Student: A helix-borne phenylalanine stands out at this site on a methyltransferase family protein from Tolypothrix bouteillei.

The target sequence is: MENQSRTPSPALFLSTVNAYQRTAAIKAAIELDVFTAIGSGVEEATSLAQKCQTSERGMRILCDYLAIAGFLIKEAGGYKLTPDSAMFLVPSSKAYVGSTIEFILSPSITNAFDNLSTAVRQGNCNVSYRNPGARASSVGQVC

The starting nanobody is: DVQLQASGGGSVQAGGSLRLSCVASQNISDMFFVGWYRQVPGSQRERVALIVLENAYYAGSVEGRFTISRDNAKNSIYLQMNNLKPEDSAVYYCRAQSYGDYWGQGTQVTVSS

A model of the two together, with the target as the first chain:
């Protein structure tokens, strides 16, 4: 390929192994009702901490991370929702999807992935995939 | 706006199989979530299987036995249920969600021991 001259980089690996931090942050924000509080007009870290019953330092760290991750906009004076977060992560929205984390990030699902190497060795694991846009999708297991 | 029609339920002996179907009244290819839920009378509706974009997720109690799929050309969502157990008996509801949230009317599955 014409881009073969590009120097190899660990970036895909490092971004992949760090992705759990984004998952943990969004899970915490939903559990603490942070999007709800910002959507109701509470925008500063001190006020958010009081509303959500957290430490101010913890709330500021969480919301700063959410802004870096693209879920919030940080401005002078506090935090605002992005259009995506307002549409999908505030429970009063008809398009709210935040409750999905109760299933996808439940211990019963996440624990299954904690032992994936063992499952692969023993032949009792599952890998799902789809062939989008072609025809009926299939979901298979890899053992 | 989107109507979901669930079907395929019925009575079956333990160890048997059923395939549930859910037909949408319009295109569902842009749905962020499609899935199947179940409810036993007196209990809350629980998630059974979900397709989120391109990934399928299953409740631990059905993992390895149930397979969710969808066919966008037929506007349909399916649940293949194998090795059925009496505890799988419930009303099964399909769901499709994007900017709106749509539910099927339910189909009864009864598994006798």
């Amino acid at each position: 390929m014409e881009n073969q001259s590009r120097t190899p980089s660990p970036a895909l690996f490092l971004s992949t192994v760090n992705a759990y931090q984004r998952t943990a942050a969004i899970k915490a924000a939903i559990e603490l009702d942070v999007f709800t509080a910002i959507g109701s007009g509470v925008e500063e870290a001190t006020s958010l901490a009081q509303k959500c019953q957290t430490s101010e330092r913890g709330m500021r760290i969480l919301c700063d991370y959410l802004a870096i991750a693209g879920f919030l906009i940080k401005e002078a004076g506090g935090y605002k929702l992005t259009p995506d977060s307002a549409m999908f992560l505030v429970p009063s929205s008809k398009a709210y999807v935040g409750s999905t984390i109760e299933f996808i990030l439940s211990p019963s699902i996440t624990n299954a992935f904690d032992n994936l190497s063992t499952a692969v060795r023993q032949g009792n694991c599952n890998v799902s995939y789809r062939n989008p846009g072609a025809r009926a999708s299939s979901v298979g297991q890899v053992c | 706006d989107v109507q979901l029609q669930a079907s395929g339920g019925g009575s079956v002996q333990a160890g048997g199989s059923l395939r549930l179907s859910c037909v949408a009244s319009q295109n569902i290819s842009d749905m962020f979530f499609v899935g199947w839920y179940r409810q036993v009378p007196g209990s809350q509706r629980e998630r059974v299987a979900l397709i989120v974009l391109e990934n399928a997720y299953y409740a631990g109690s059905v993992e390895g036995r149930f397979t969710i799929s969808r066919d966008n050309a037929k506007n349909s969502i399916y649940l293949q249920m194998n090795n059925l157990k009496p505890e799988d008996s419930a009303v099964y509801y399909c769901r499709a969600q994007s900017y709106g949230d749509y539910w099927g009317q339910g189909t009864q599955v009864t598994v006798s021991s």

How do they meet?

Tutor: With each chain numbered sequentially, rather than by an antibody scheme, that residue is target Phe103. The binder's framework Arg47 and CDR2 Leu50 and Tyr57 lie against it. Every structure here is predicted, and every verdict on binding is computed from those models, not measured.

Student: What do binder substitutions p.Phe32Val in CDR1 and p.Leu50Phe in CDR2 do?

Tutor: They are predicted to weaken binding greatly. Phe32 originally rests on target Phe88 and Leu50 on target Phe103, but the mutant has no reliable pose. Shrinking one side chain or enlarging the other could spoil the fit. The start remains the parent sequence, on which the next mutant is built.

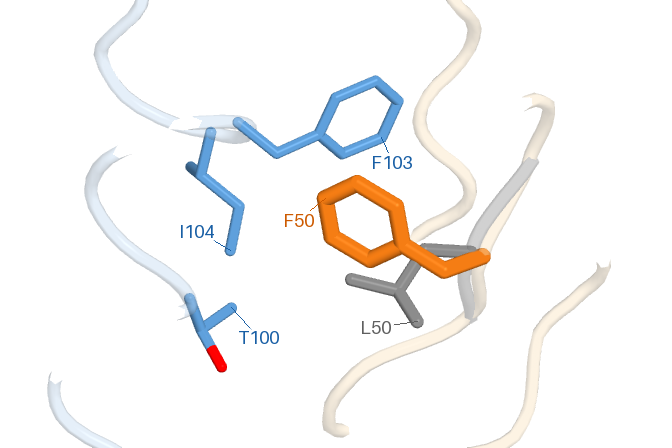
p.Leu50Phe is overlaid on the parent pose near target Phe103, with the old side chain gray, the new orange and target residues blue. Throughout, dashed lines are the polar contacts of just the one model drawn; the discussion ignores those that don't recur across predictions.

Student: How about p.Phe33Glu in CDR1 with p.Ala56Tyr in CDR2?

Tutor: This mutant is predicted to bind far better and becomes the parent sequence. Position 33 trades packing on target Val97 for a light touch on Thr100. Position 56 leaves target Val139 and grazes Ser128, Tyr129 and Arg130. Such faint contacts hardly explain the gain, and neither substitution can be credited alone.

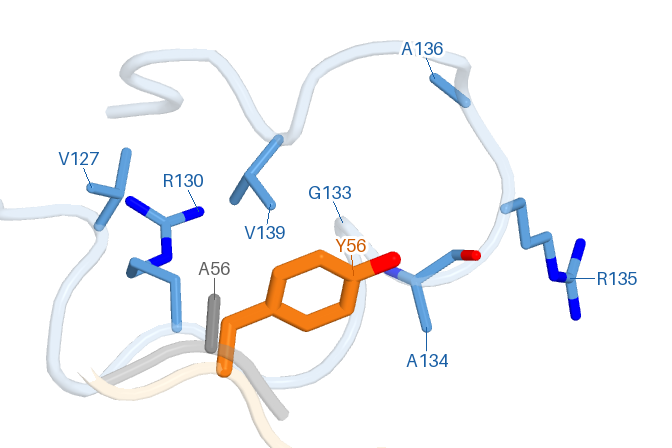
p.Ala56Tyr is shown with target Val127, Arg130 and Val139.

Student: And p.Gln97Asn with p.Gly100Ala, in CDR3?

Tutor: They are predicted to diminish binding, so both are dropped. Gln97 hydrogen-bonds to the backbone of target Tyr96, whereas asparagine, perhaps too short, only brushes that stretch. Ala100 skims target Lys94 and Ala95, and the binder shifts position.

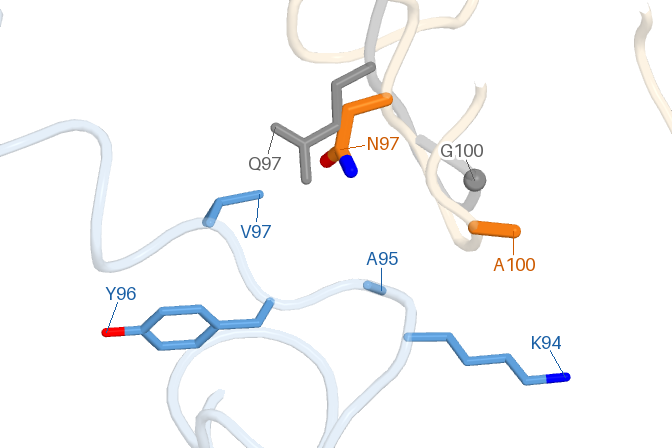
p.Gln97Asn and p.Gly100Ala appear beside target Lys94 through Val97.

Student: What of p.Asn55Leu in CDR2 and p.Ser98Trp in CDR3?

Tutor: The pair is predicted to weaken binding sharply and is discarded. Asn55 has no lasting contact, and Ser98 just reaches target Ala95. Tryptophan may be too bulky there, but no dependable pose shows this.

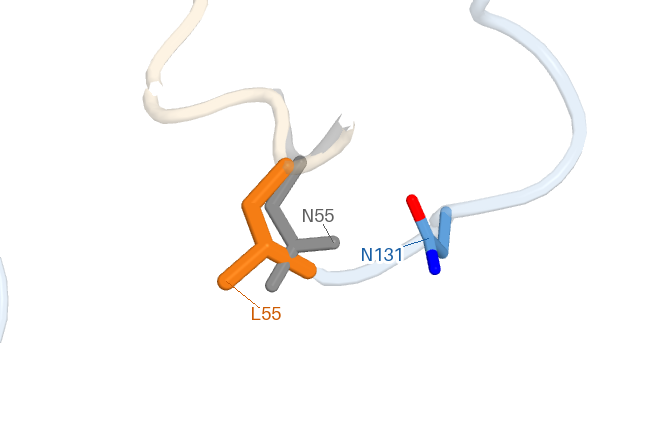
p.Asn55Leu is overlaid on the parent pose near target Asn131.

Student: What follows from p.Tyr57His and p.Tyr58Asn in CDR2?

Tutor: The mutant is predicted to bind far worse, so the parent sequence stays. Tyr57 covers target Phe103, Ile104 and Ile109, while Tyr58 meets target Val127. Smaller polar replacements probably serve these greasy surfaces poorly, and the binder's placement becomes uncertain.

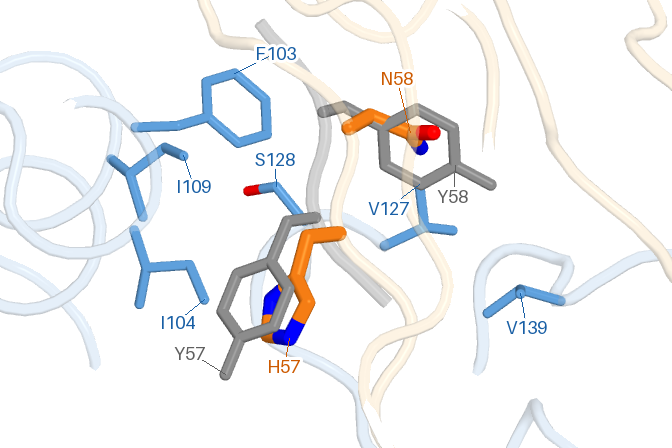
p.Tyr57His and p.Tyr58Asn are overlaid on the parent pose near target Phe103, Ile109 and Val127.

Student: And p.Leu50Val with p.Tyr57Arg?

Tutor: They are predicted to diminish binding severely and are not kept. Both original residues press on target Phe103, and no convincing pose survives their replacement. Shorter reach at 50 or charge at 57 could be responsible.

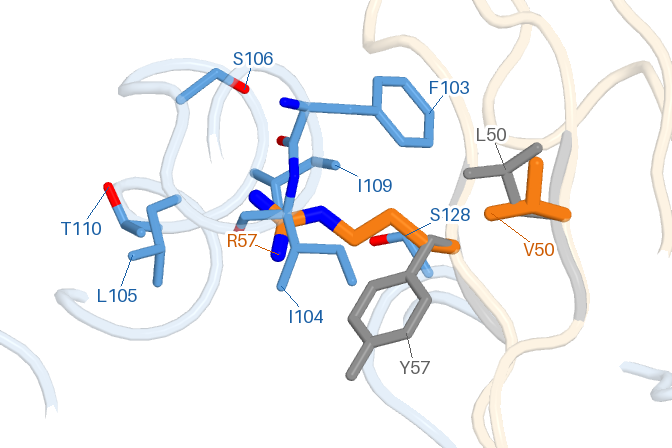
p.Leu50Val and p.Tyr57Arg are overlaid on the parent pose near target Phe103, Ile104 and Ile109.

Student: How do p.Glu54Met in CDR2 and p.Tyr99Val in CDR3 fare?

Tutor: This mutant is predicted to bind much worse and is set aside. It cannot be placed reliably. Glu54 has no steady partner, but Tyr99 lies against target Met87 and Phe88, so losing that ring is the likelier cause.

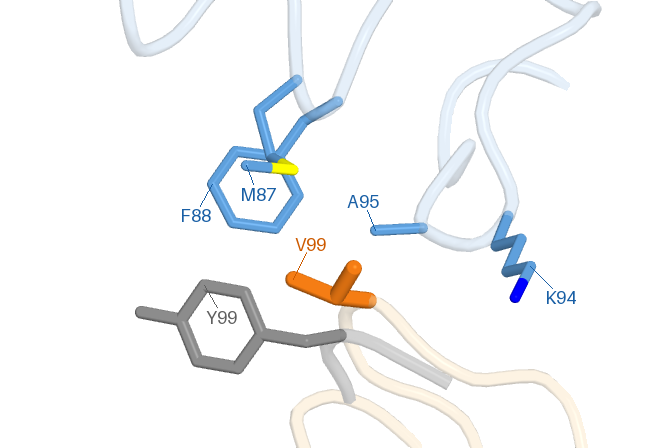
p.Tyr99Val is overlaid on the parent pose near target Met87 and Phe88.

Student: What about p.Tyr56Trp with p.Gly100His?

Tutor: Predicted binding is essentially unchanged, and the parent sequence stands. Tryptophan packs against target Ser128, Tyr129, Arg130 and Val139, where tyrosine makes only glancing contacts, and His100 brushes target Lys94. More contact need not mean a better design.

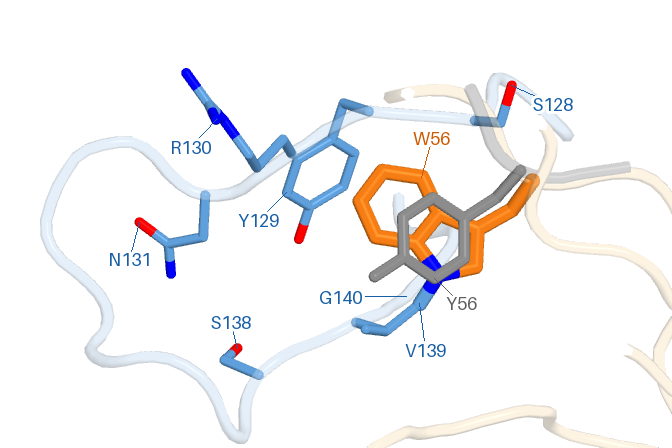
p.Tyr56Trp is shown with target Ser128, Tyr129, Arg130 and Val139.

Student: And p.Leu50Phe with p.Tyr99Phe?

Tutor: They are predicted to weaken binding greatly, so neither stays. The original residues meet target Phe103 and the Met87–Phe88 pair, respectively; the mutant's pose is unresolved. A ring may crowd position 50, though the hydroxyl lost at 99 could also matter.

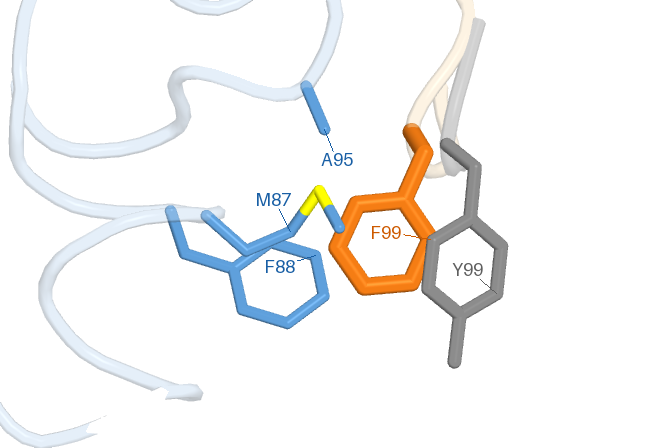
p.Tyr99Phe is overlaid on the parent pose near target Met87, Phe88 and Ala95.

Student: What do p.Glu33Thr and p.Ser98Asp give?

Tutor: The mutant is predicted to bind worse and is dropped. Position 33 loses its touch on target Thr100, while 98 still grazes target Ala95. Binder Gln97 gains a hydrogen bond to target Lys94's backbone, but binder Val52 comes off target Ile104, which may cost more.

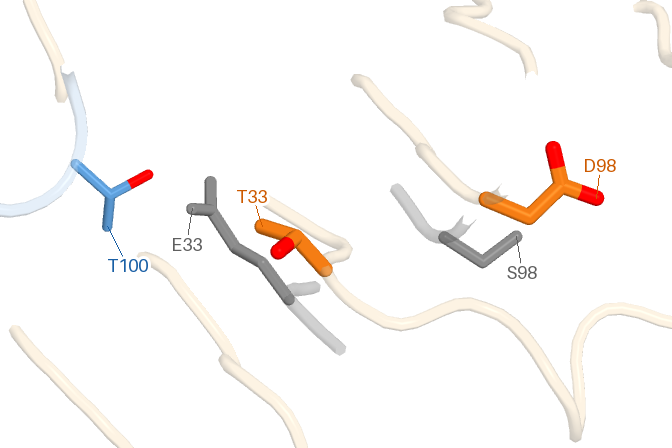
p.Glu33Thr and p.Ser98Asp appear with target Thr100.

Student: Suppose p.Ser98Asp comes with p.Glu54Thr instead?

Tutor: That is predicted to boost binding, and both enter the parent sequence. Thr54 now just reaches target Arg130, and Asp98 keeps the light contact with target Ala95. These contacts reveal neither the cause nor which substitution matters.

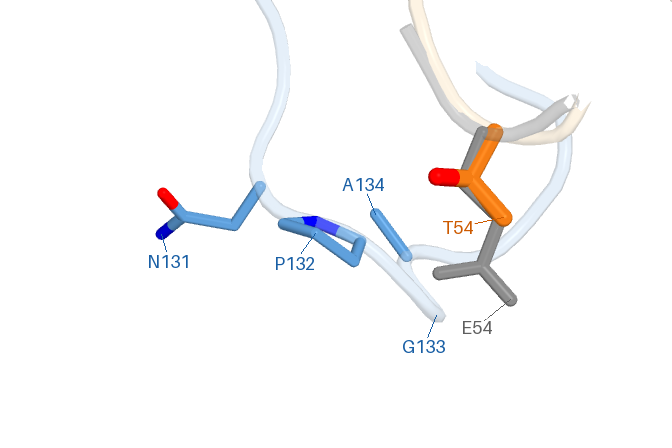
p.Glu54Thr is shown beside target Asn131 through Ala134.

Student: What does p.Val52Ile do alone, in CDR2?

Tutor: It is predicted to diminish binding, so valine stays. Both side chains sit against target Ile104, leaving the loss unexplained, although the space may be too snug for an extra carbon.

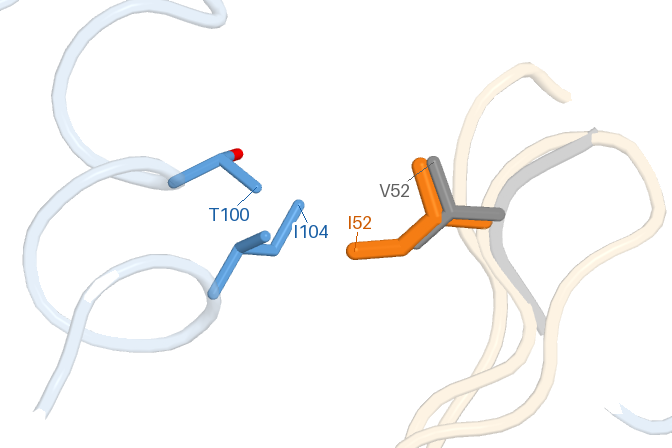
p.Val52Ile appears with target Thr100 and Ile104.

Student: And the reversions p.Tyr56Ala and p.Asp98Ser?

Tutor: They are predicted to weaken binding and are not adopted. Tyr56 rests on target Val139 in the current parent sequence, as does its replacement, and Ser98 skims target Phe88 and Ala95. Binder Glu33 gains a hydrogen bond to target Thr100, but Val52 again loses target Ile104, a possible cause.

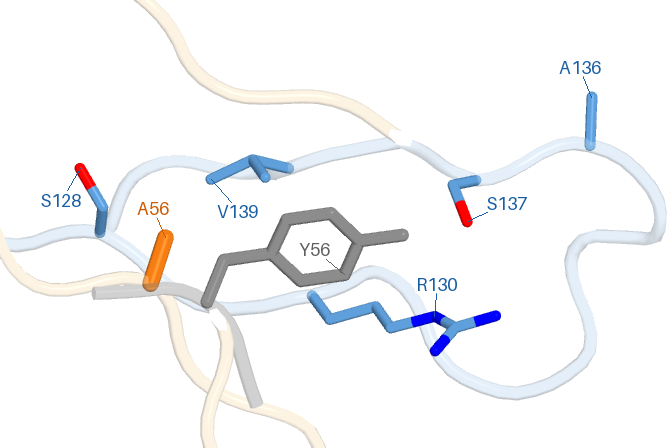
p.Tyr56Ala is shown with target Ser128, Arg130 and Val139.

Student: How about p.Glu33Gln with p.Leu50Gln?

Tutor: This mutant is predicted to bind far worse and is discarded. Glu33 lightly touches target Thr100 and Leu50 leans on target Phe103, but the glutamines yield no trustworthy pose. A polar amide may suit that ring poorly, or the charge at 33 may matter.

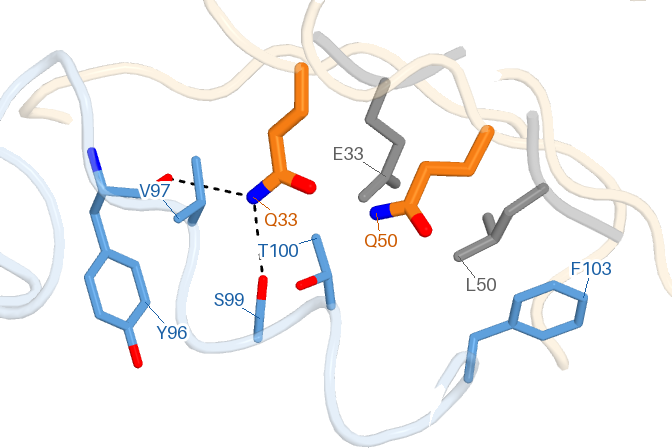
p.Glu33Gln and p.Leu50Gln appear with target Val97, Thr100 and Phe103.

Student: What happens with p.Tyr57Lys alone?

Tutor: It is predicted to diminish binding drastically, so tyrosine stays. A flexible, charged chain replaces the ring covering target Phe103, Ile104 and Ile109, and no clear pose emerges. Lysine probably cannot reproduce that packing.

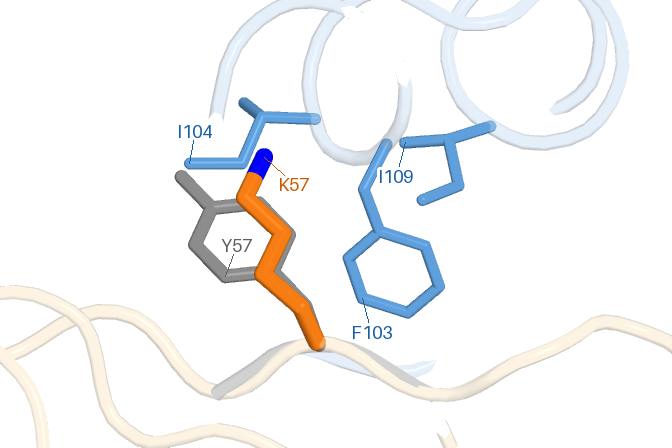
p.Tyr57Lys is overlaid on the parent pose near target Phe103, Ile104 and Ile109.

Student: And p.Tyr57Ile?

Tutor: This mutant too is predicted to bind far worse and is dropped. It has no assured placement on that patch. Hydrophobicity alone seems insufficient, so tyrosine's reach, flat ring or hydroxyl may be needed.

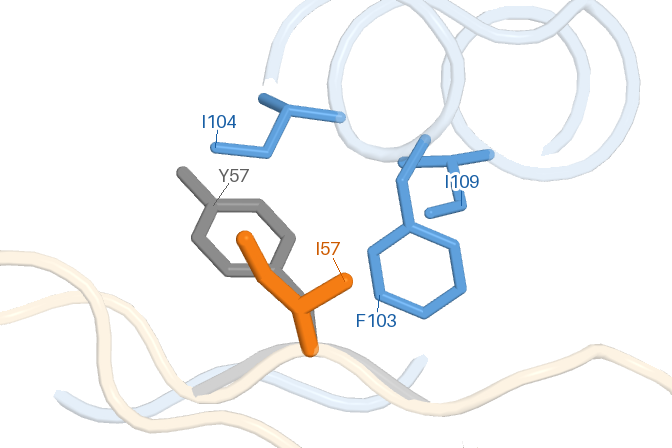
p.Tyr57Ile is overlaid on the parent pose near target Phe103, Ile104 and Ile109.

Student: What about p.Leu50Ile?

Tutor: It is predicted to strengthen binding and joins the parent sequence. Isoleucine keeps leucine's contact with target Phe103. Binder Glu33 and Arg47 gain hydrogen bonds to target Thr100, and Arg47 settles against target Ser99. Moving the branch while keeping the size may let these neighbours seat better.

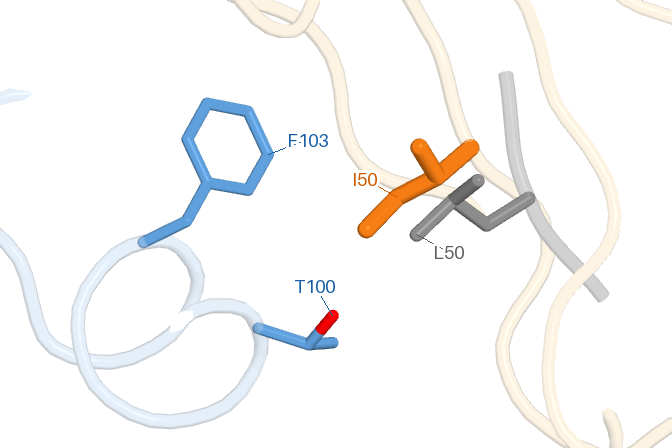
p.Leu50Ile is shown with target Thr100 and Phe103.

Student: And p.Thr54Arg with p.Tyr57Phe?

Tutor: They are predicted to weaken binding greatly and are not kept. The pose is uncertain. Thr54 grazes target Arg130, which might repel an arginine, while position 57 loses its hydroxyl beside the target's Phe103 patch. The effects cannot be separated.

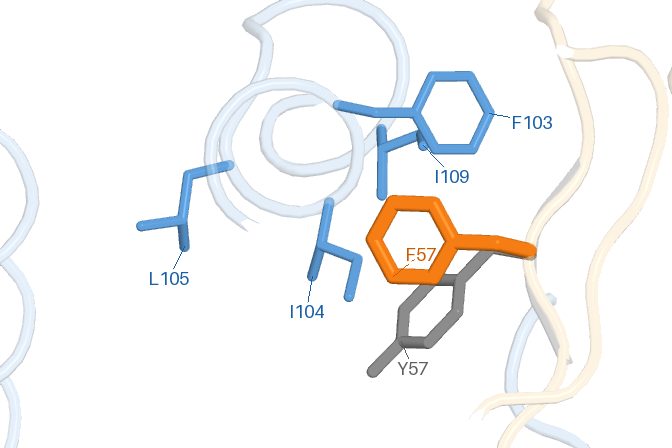
p.Tyr57Phe is overlaid on the parent pose near target Phe103, Ile104 and Ile109.

Student: Which design comes out best?

Tutor: The one carrying p.Phe33Glu, p.Leu50Ile, p.Glu54Thr, p.Ala56Tyr and p.Ser98Asp. It is predicted to bind far better than the start, with a confidently modelled interface.

Its sequence is: DVQLQASGGGSVQAGGSLRLSCVASQNISDMFEVGWYRQVPGSQRERVAIIVLTNYYYAGSVEGRFTISRDNAKNSIYLQMNNLKPEDSAVYYCRAQDYGDYWGQGTQVTVSS

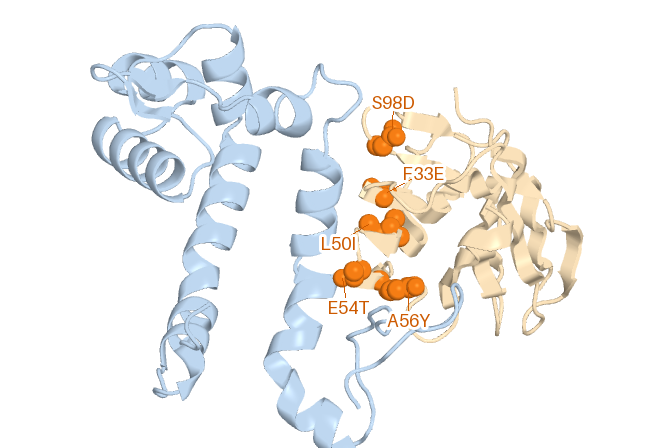
The whole final complex shows the target in pale blue, the binder in pale orange and side chains differing from the start as orange spheres.

Student: So what does this target want from a binder?

Tutor: The predictions favor closely fitted nonpolar packing over target Phe103, Ile104 and Ile109. On the binder, that means isoleucine over leucine at 50, valine over isoleucine at 52, and tyrosine at 57. Aromatic Phe32 and Tyr99 cover a second patch around target Phe88, and Tyr56 meets target Val139, though support for these comes only from paired substitutions.

Polar side chains complete the favored interface: binder Glu33 and Arg47 hydrogen-bond to target Thr100, Arg47 also to target Ser99, and Gln97 to the target backbone at Lys94 and Tyr96.

The predictions argue most clearly against replacing Tyr57. Less directly, they discourage aromatic, smaller or polar residues at 50, a shorter side chain at 97, and bulk at 98.